User: What surface does this nanobody cover on its target, an anti-anti-sigma factor from Amycolatopsis?

Target: MGVSFEPERLEIVRLETSSGIVALALTGELDAGTTPKLASALVRALDEVPEVLVLDLSRLSFISVAGARSIRLTHDAAGATRLRIVTGGSRAADVLLHRTGFAAVLDCYPTRAAALSAGSRTSFLSQAKANWNN

Starting nanobody: EVQLQESGGGLVQAGGSLRLSCAASGSIISINQMGWYRQAPGKQREVVAVINSGGKTRYVDSVKGRFTISRDNAKNTVYLQMNSLKPEDTAVYYCNVVVYGFGITQEWGKGTLVTVSS

A model of the two together, with the target as the first chain:
């Protein structure tokens, strides 16, 4: 059965944004079983080569190391796209990204509004450092 | 495993031109994005240009209008035509590809030196 009437363990919603920005809001659980859904959405988003890609994790109730690694790999592979991560509102995302050390590499924001309004220059140094120190 | 080999670097006078090439070899399933990055002495590596499988491109502002990225999907090769070169373009230039498979991965070339003298 390819269709389920039960709630999705991970929902990914593309938000309406201005030109050059792609924003994806995640709700639910990001683990090894749901990471493929996120990976597919990220591939489609990065292939548009946006100036900015926002991943809003504020409604994640759970994130595994596998989920965090997928986000880190997206950061490393973003190319000309500035990846911005919203972590405020999700204790699970905030704690895990700090425990893995990925918060020091990823360009993290407390709110969606902050991530959407940030200037283009703020993320440049974070991206350069990510290329040097995994 | 994908391996990348850059070529075409060298020494050139300001105002001159160079064309970089990067061929991908090895076990290649699909390449979604190819790109060029550069690292000048004492600076962090920065993106120069990227191109997706459909040919959409993006450039860093400092090279827009002077550099052109292109790709040959049949040869899994990406090119960077660099015109009107300036001394600030001096850097090691690295080829990069994003490979889709089990997850998203990327591969880097070993780099080719471009020196622009005034």
């Amino acid at each position: 059965m390819g269709v389920s009437f039960e709630p999705e363990r991970l929902e990914i919603v593309r938000l309406e944004t201005s030109s050059g920005i792609v924003a994806l809001a995640l709700t639910g659980e990001l683990d090894a079983g749901t990471t493929p859904k996120l990976a597919s959405a990220l591939v489609r988003a990065l292939d548009e080569v946006p100036e900015v890609l926002v991943l809003d994790l504020s409604r994640l109730s759970f994130i595994s190391v596998a989920g965090a690694r997928s986000i880190r790999l997206t950061h490393d592979a973003a190319g000309a796209t500035r990846l911005r991560i919203v972590t405020g509102g999700s204790r699970a995302a905030d704690v895990l990204l700090h425990r893995t050390g990925f918060a020091a590499v990823l360009d993290c924001y407390p709110t969606r509004a902050a991530a959407l309004s940030a200037g283009s220059r703020t993320s440049f140094l974070s991206q350069a450092k990510a290329n040097w120190n995994n | 495993e994908v391996q990348l080999q850059e070529s075409g670097g060298g020494l050139v006078q300001a105002g001159g031109s160079l064309r970089l090439s990067c061929a991908a070899s090895g076990s290649i399933i699909s390449i979604n994005q190819m790109g060029w990055y550069r690292q000048a002495p004492g600076k962090q590596r920065e993106v120069v240009a990227v191109i997706n499988s459909g040919g959409k491109t993006r450039y860093v502002d400092s090279v827009k209008g002077r550099f052109t990225i292109s790709r040959d999907n049949a040869k899994n090769t990406v090119y960077l035509q660099m015109n009107s070169l300036k001394p600030e373009d001096t850097a090691v230039y690295y080829c990069n590809v994003v490979v889709y498979g089990f997850g998203i991965t990327q591969e880097w070339g070993k780099g080719t030196l471009v020196t622009v003298s005034s």

Model: It covers parts of two helices and the loops that follow them, roughly target residues 35–51 and 66–81, where hydrophobic and acidic side chains mix. Numbering is sequential along each chain, with no antibody scheme. All structures and outcomes here are computed, and none is confirmed by experiment. Each candidate is compared with the parent sequence, the best design so far.

User: What does Arg58→His do in the binder's CDR2?

Model: It ranks worse. Arginine lies against target Val49, Glu51 and Ala80 and hydrogen-bonds to the Ala80 backbone. Histidine may lack the reach, though its placement is too uncertain to tell.

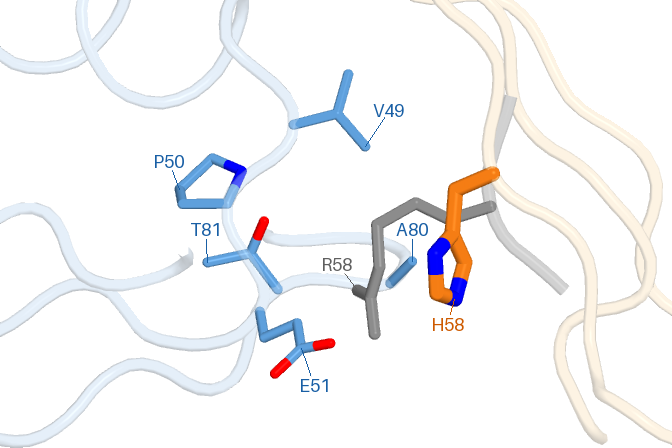
Arg58→His near target Val49, Glu51 and Ala80, with the old side chain gray, the new one orange and target residues blue. These views use one predicted model apiece and draw its polar contacts as dashes; only those that persist from model to model count as bonds in the text.

User: And Gln106→Glu in CDR3?

Model: This candidate is expected to be a weaker binder. Glutamine touches target Asp76 and Ala77, hydrogen-bonding to the Asp76 backbone. Glutamate yields no reliable model, but plausibly suffers from losing that donor and bringing negative charge near an aspartate.

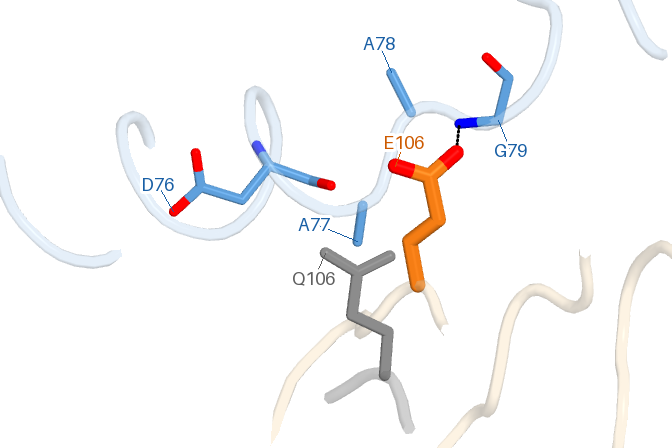
Gln106→Glu beside target Asp76 and Ala77.

User: How about Val50→Ala in CDR2?

Model: The substitution ranks worse. Valine rests against target Ala80, and alanine probably leaves a gap, although the resulting arrangement is uncertain.

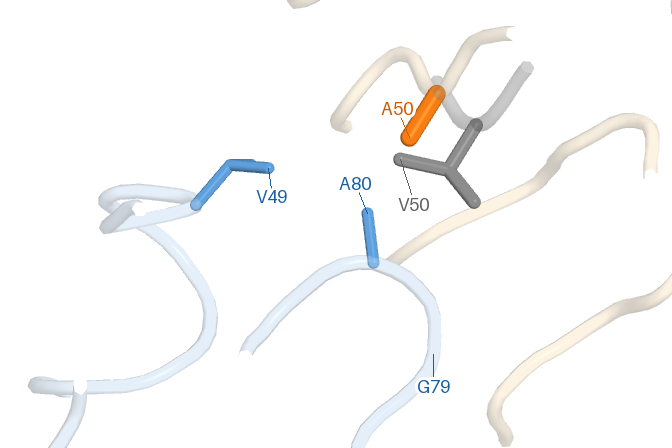
Val50→Ala near target Val49, Gly79 and Ala80.

User: What about Gly103→Phe with Gln106→Ser, both in CDR3?

Model: The pair ranks better and enters the parent sequence. Glycine had no consistent contact, whereas phenylalanine reaches target Ser70 and Leu73, probably burying hydrophobic surface. Serine keeps Ala77 but gives up Asp76. As the binder resettles, its Phe102 meets target Pro36 and its Val47 leaves Ala80. Neither substitution can be credited alone.

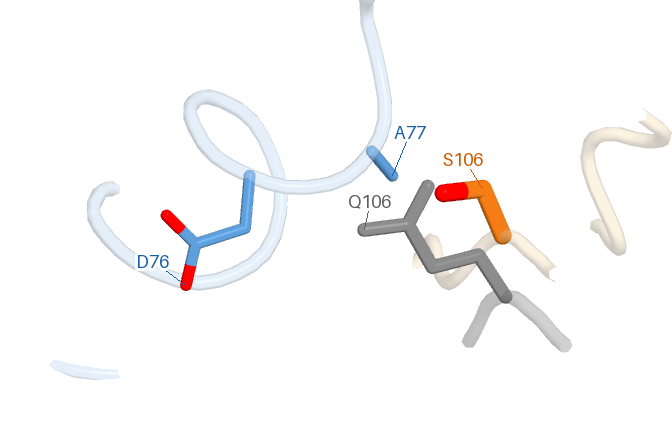
Gln106→Ser beside target Asp76 and Ala77.

User: And Val50→Ser together with Phe102→Met in CDR3?

Model: Weaker binding is predicted. Valine now only grazes target Val49 and Ala80, and serine grazes just Val49. Methionine trades phenylalanine's contact with Pro36 for faint touches on Thr35, Pro36 and Ala39. The shifted binder gains a hydrogen bond from its Ser106 to the Asp76 backbone, but looser packing may outweigh it. Either substitution could be responsible.

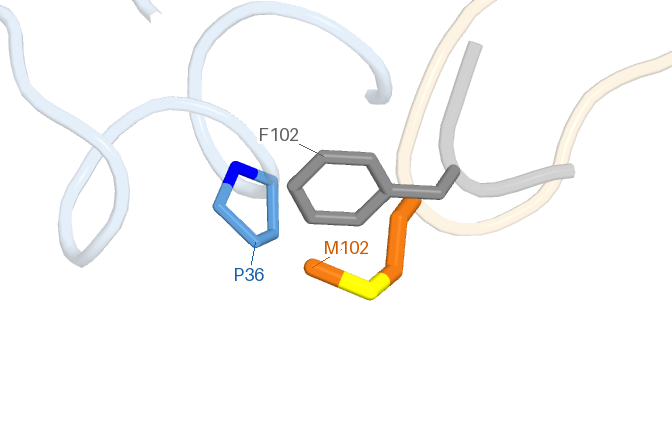
Phe102→Met beside target Pro36.

User: What happens with Phe102→Gly?

Model: It ranks better and is carried forward. Glycine gives up target Pro36 and merely brushes Ala39, but its flexibility may let the binder reseat. Binder Asn32 and the Gln33 backbone engage target Asp47, and binder Gln44 reaches Lys129. Meanwhile, binder Phe103 loses Ser70 and Ile104 loses Leu46.

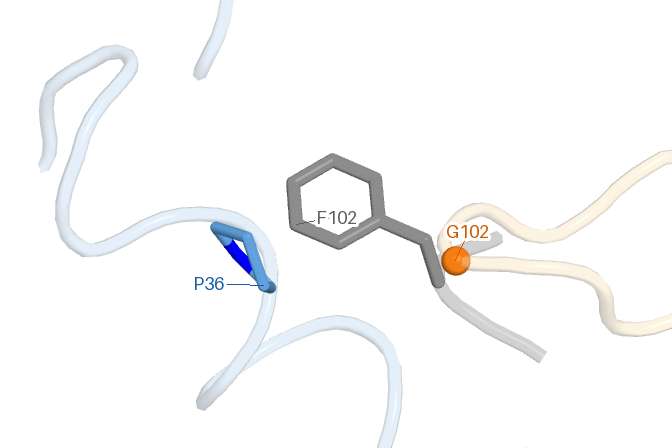
Phe102→Gly beside target Pro36.

User: How does Asn52→Tyr fare in CDR2?

Model: It ranks far worse. Asparagine sits against target Asp47 and hydrogen-bonds to its backbone. Tyrosine gives no dependable model of the complex, perhaps because its ring cannot fit there.

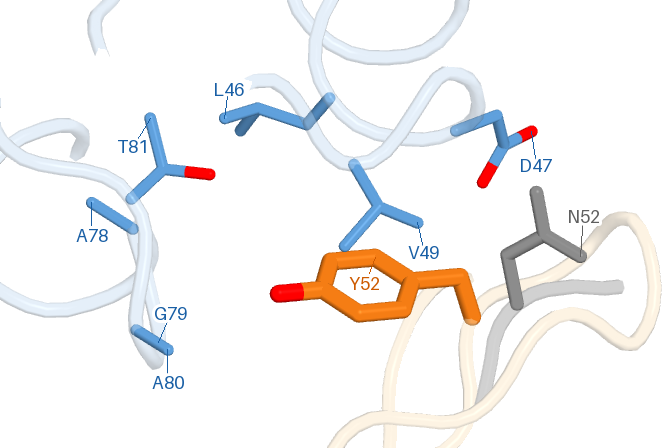
Asn52→Tyr near target Leu46, Asp47 and Val49.

User: And Ser106→His?

Model: A much weaker binder is expected. Serine fits against target Ala77, where a rigid ring may be awkward, though the histidine variant cannot be placed with confidence.

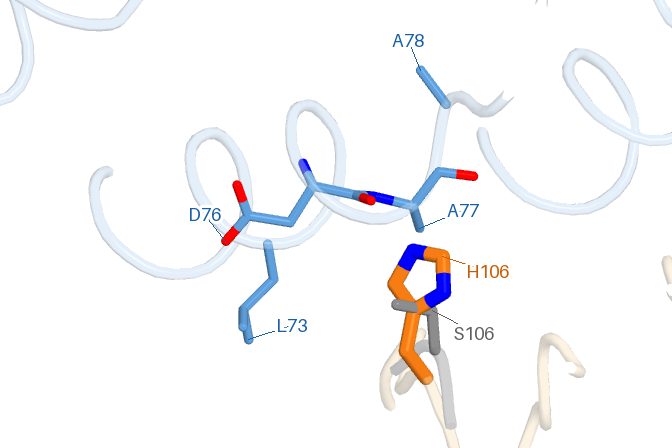
Ser106→His near target Leu73, Asp76 and Ala77.

User: What about Asn52→His?

Model: This candidate ranks far worse. No trustworthy arrangement replaces asparagine's contact and hydrogen bond with target Asp47. Histidine can donate hydrogen bonds too, so ring shape is the likelier problem.

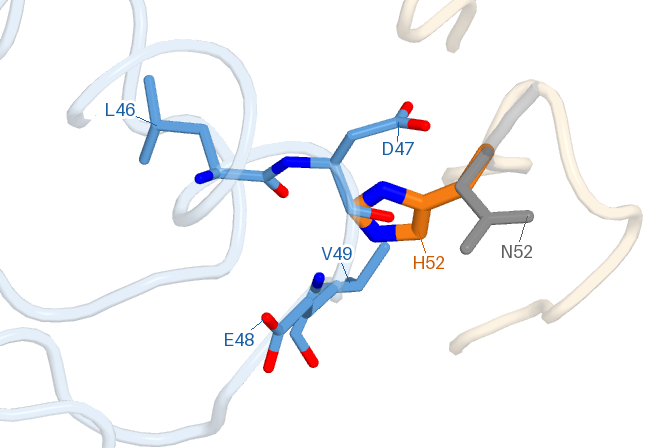
Asn52→His, overlaid on the parent's pose, near target Asp47, Glu48 and Val49.

User: What does Gly102→Ser do?

Model: It ranks worse. Glycine skims target Ala39, while serine also skims Thr35 and Pro36. The binder moves, bringing its Phe103 against Thr35 and Ser70 but breaking its Gln33 backbone hydrogen bond to Asp47. Even a small side chain may restrict this loop.

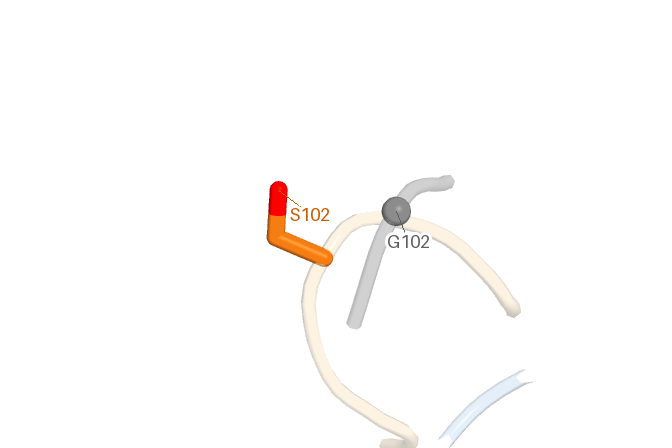
Gly102→Ser, with no target residue close enough to draw.

User: And Arg58→Asn?

Model: The prediction is a weaker binder. In this parent sequence, arginine touches target Val49, hydrogen-bonds to its backbone and forms a salt bridge with Glu51. Asparagine, short and neutral, holds no lasting contact, which probably explains the drop. Binder Gln44 also slips off Lys129.

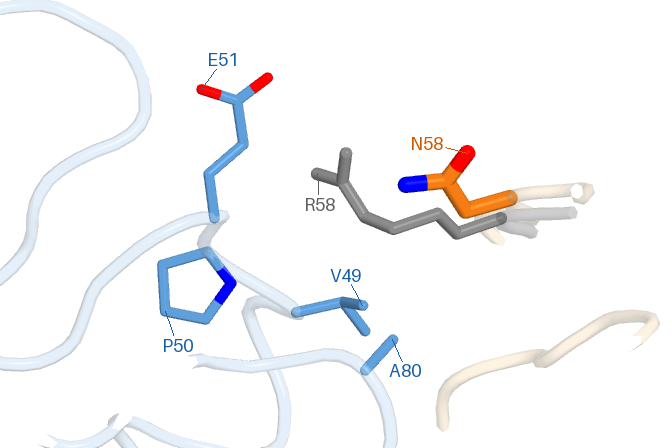
Arg58→Asn near target Val49, Glu51 and Ala80.

User: How about Asn32→Val in CDR1?

Model: It ranks better, becoming the parent sequence. Asparagine touched target Val43 and Asp47; valine keeps only Val43, a natural hydrophobic partner. The binder readjusts, so its Tyr37 hydrogen-bonds to the Ala80 backbone, its Val47 meets Ala80 and its Lys56 meets Glu48. The backbones of binder Gln33 and Ser53 release Asp47, and Gln44 leaves Lys129.

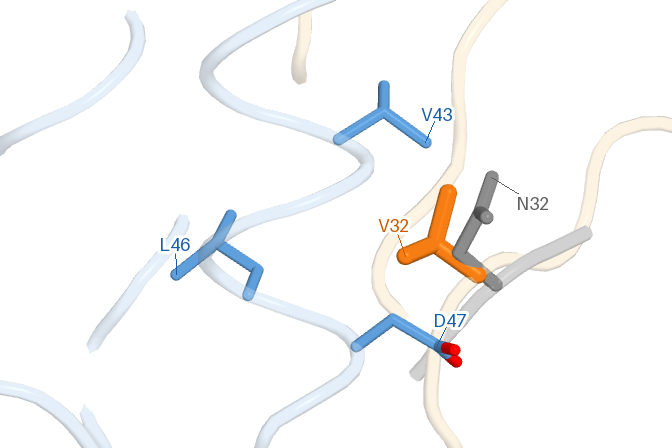
Asn32→Val near target Val43, Leu46 and Asp47.

User: And Val32→Gly?

Model: That ranks far worse. Glycine abandons target Val43 and only brushes Asp47. In the altered pose, binder Ser53 hydrogen-bonds to Asp47, but binder Lys56 loses Glu48 and Val49. Valine's bulk seems to help seat the binder.

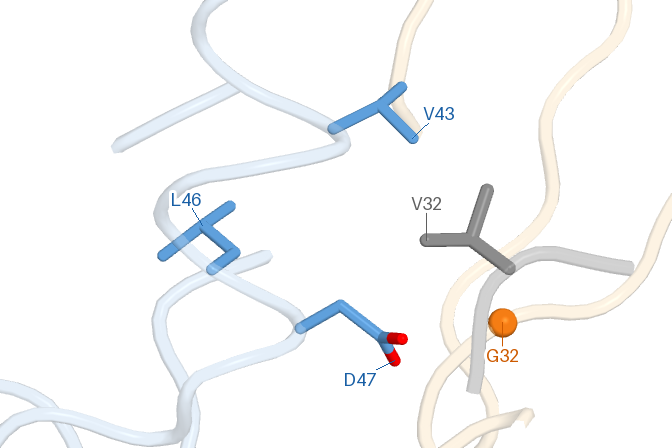
Val32→Gly near target Val43, Leu46 and Asp47.

User: What happens with Asn52→Ser?

Model: It is expected to be a stronger binder, and is kept. Asparagine touched target Val49 and hydrogen-bonded to the Asp47 backbone. Serine nestles against Asp47, bonding to both backbone and side chain. Binder Ser53 and the Gly54 backbone also bond to Asp47, while Lys56 loses its bond to the Glu48 backbone. A smaller residue apparently lets CDR2 close around the aspartate.

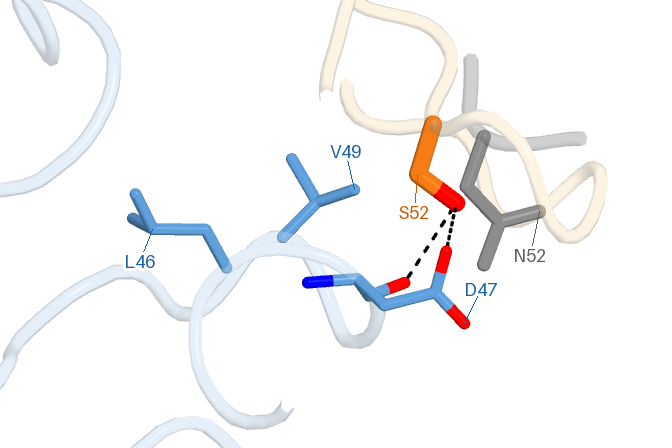
Asn52→Ser near target Leu46, Asp47 and Val49.

User: What about Ser53→Asn with Arg58→Tyr, both in CDR2?

Model: The pair ranks about the same, so the parent sequence stays. Position 53 now hydrogen-bonds to target Asp47 through its backbone instead of its side chain. Tyrosine rests against Ala80, giving up arginine's contacts with Val49 and Glu51 and its bonds to the Val49 and Ala80 backbones. The contacts do not explain why this costs so little.

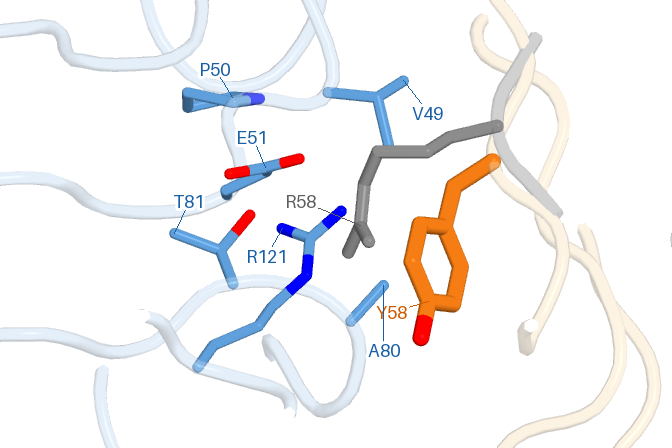
Arg58→Tyr near target Val49, Glu51 and Ala80.

User: And Ser106→Phe?

Model: It ranks far worse. Serine touches only target Ala77, while phenylalanine spreads across Leu73, Asp76 and Ala77. Binder Val47 gains Gly79 and Ile104 gains Ala39, but Val50 loses Val49, Phe103 loses Ser70, and Arg58 loses its bond to the Ala80 backbone. The ring seems to disturb the fit elsewhere.

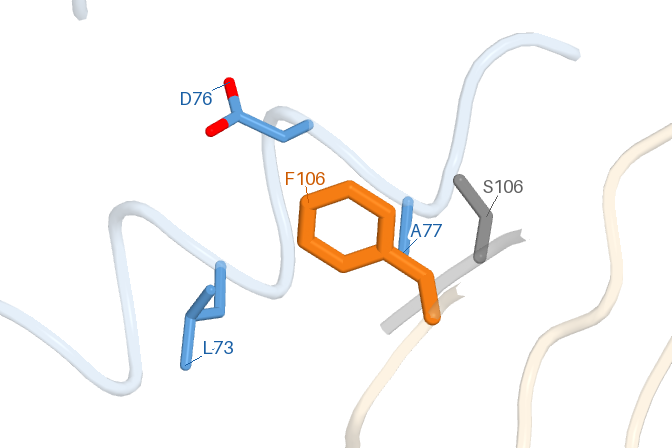
Ser106→Phe near target Leu73, Asp76 and Ala77.

User: Which design is best overall, and what does this target want?

Model: The best carries Asn32→Val, Asn52→Ser, Phe102→Gly, Gly103→Phe and Gln106→Ser. It ranks far better than the start, with a confidently predicted interface.

Final nanobody: EVQLQESGGGLVQAGGSLRLSCAASGSIISIVQMGWYRQAPGKQREVVAVISSGGKTRYVDSVKGRFTISRDNAKNTVYLQMNSLKPEDTAVYYCNVVVYGGFITSEWGKGTLVTVSS

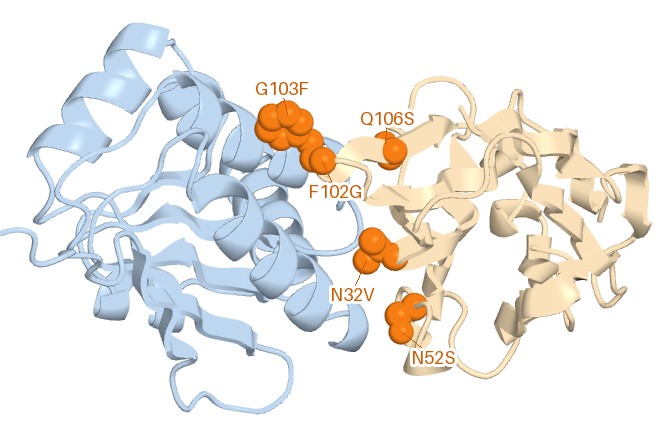
The final complex, with the target pale blue, the binder pale orange and the changed side chains as orange spheres.

The predictions favor hydrophobic side chains over the helices: binder Val32 on target Val43 and Leu46, Tyr100 on Ala39 and Val43, Ile104 on Leu42, Val43 and Leu46, and Phe103 on Ser70 and Leu73.

Around target Asp47, they favor small hydrogen-bond donors, supplied by binder Ser52, Ser53 and the Gly54 backbone. At the target's loops, binder Val50 covers Val49 and Ala80, while Tyr37 and Arg58 bond to exposed backbone. Arginine does better at 58 than histidine or asparagine, though tyrosine is tolerated alongside Asn53.

In the binder's CDR3, glycine is preferred at 102, and serine at 106 sits well against target Ala77. The predictions argue against rings at binder positions 52 and 106, an acid at 106, and shrinking Val32 or Val50.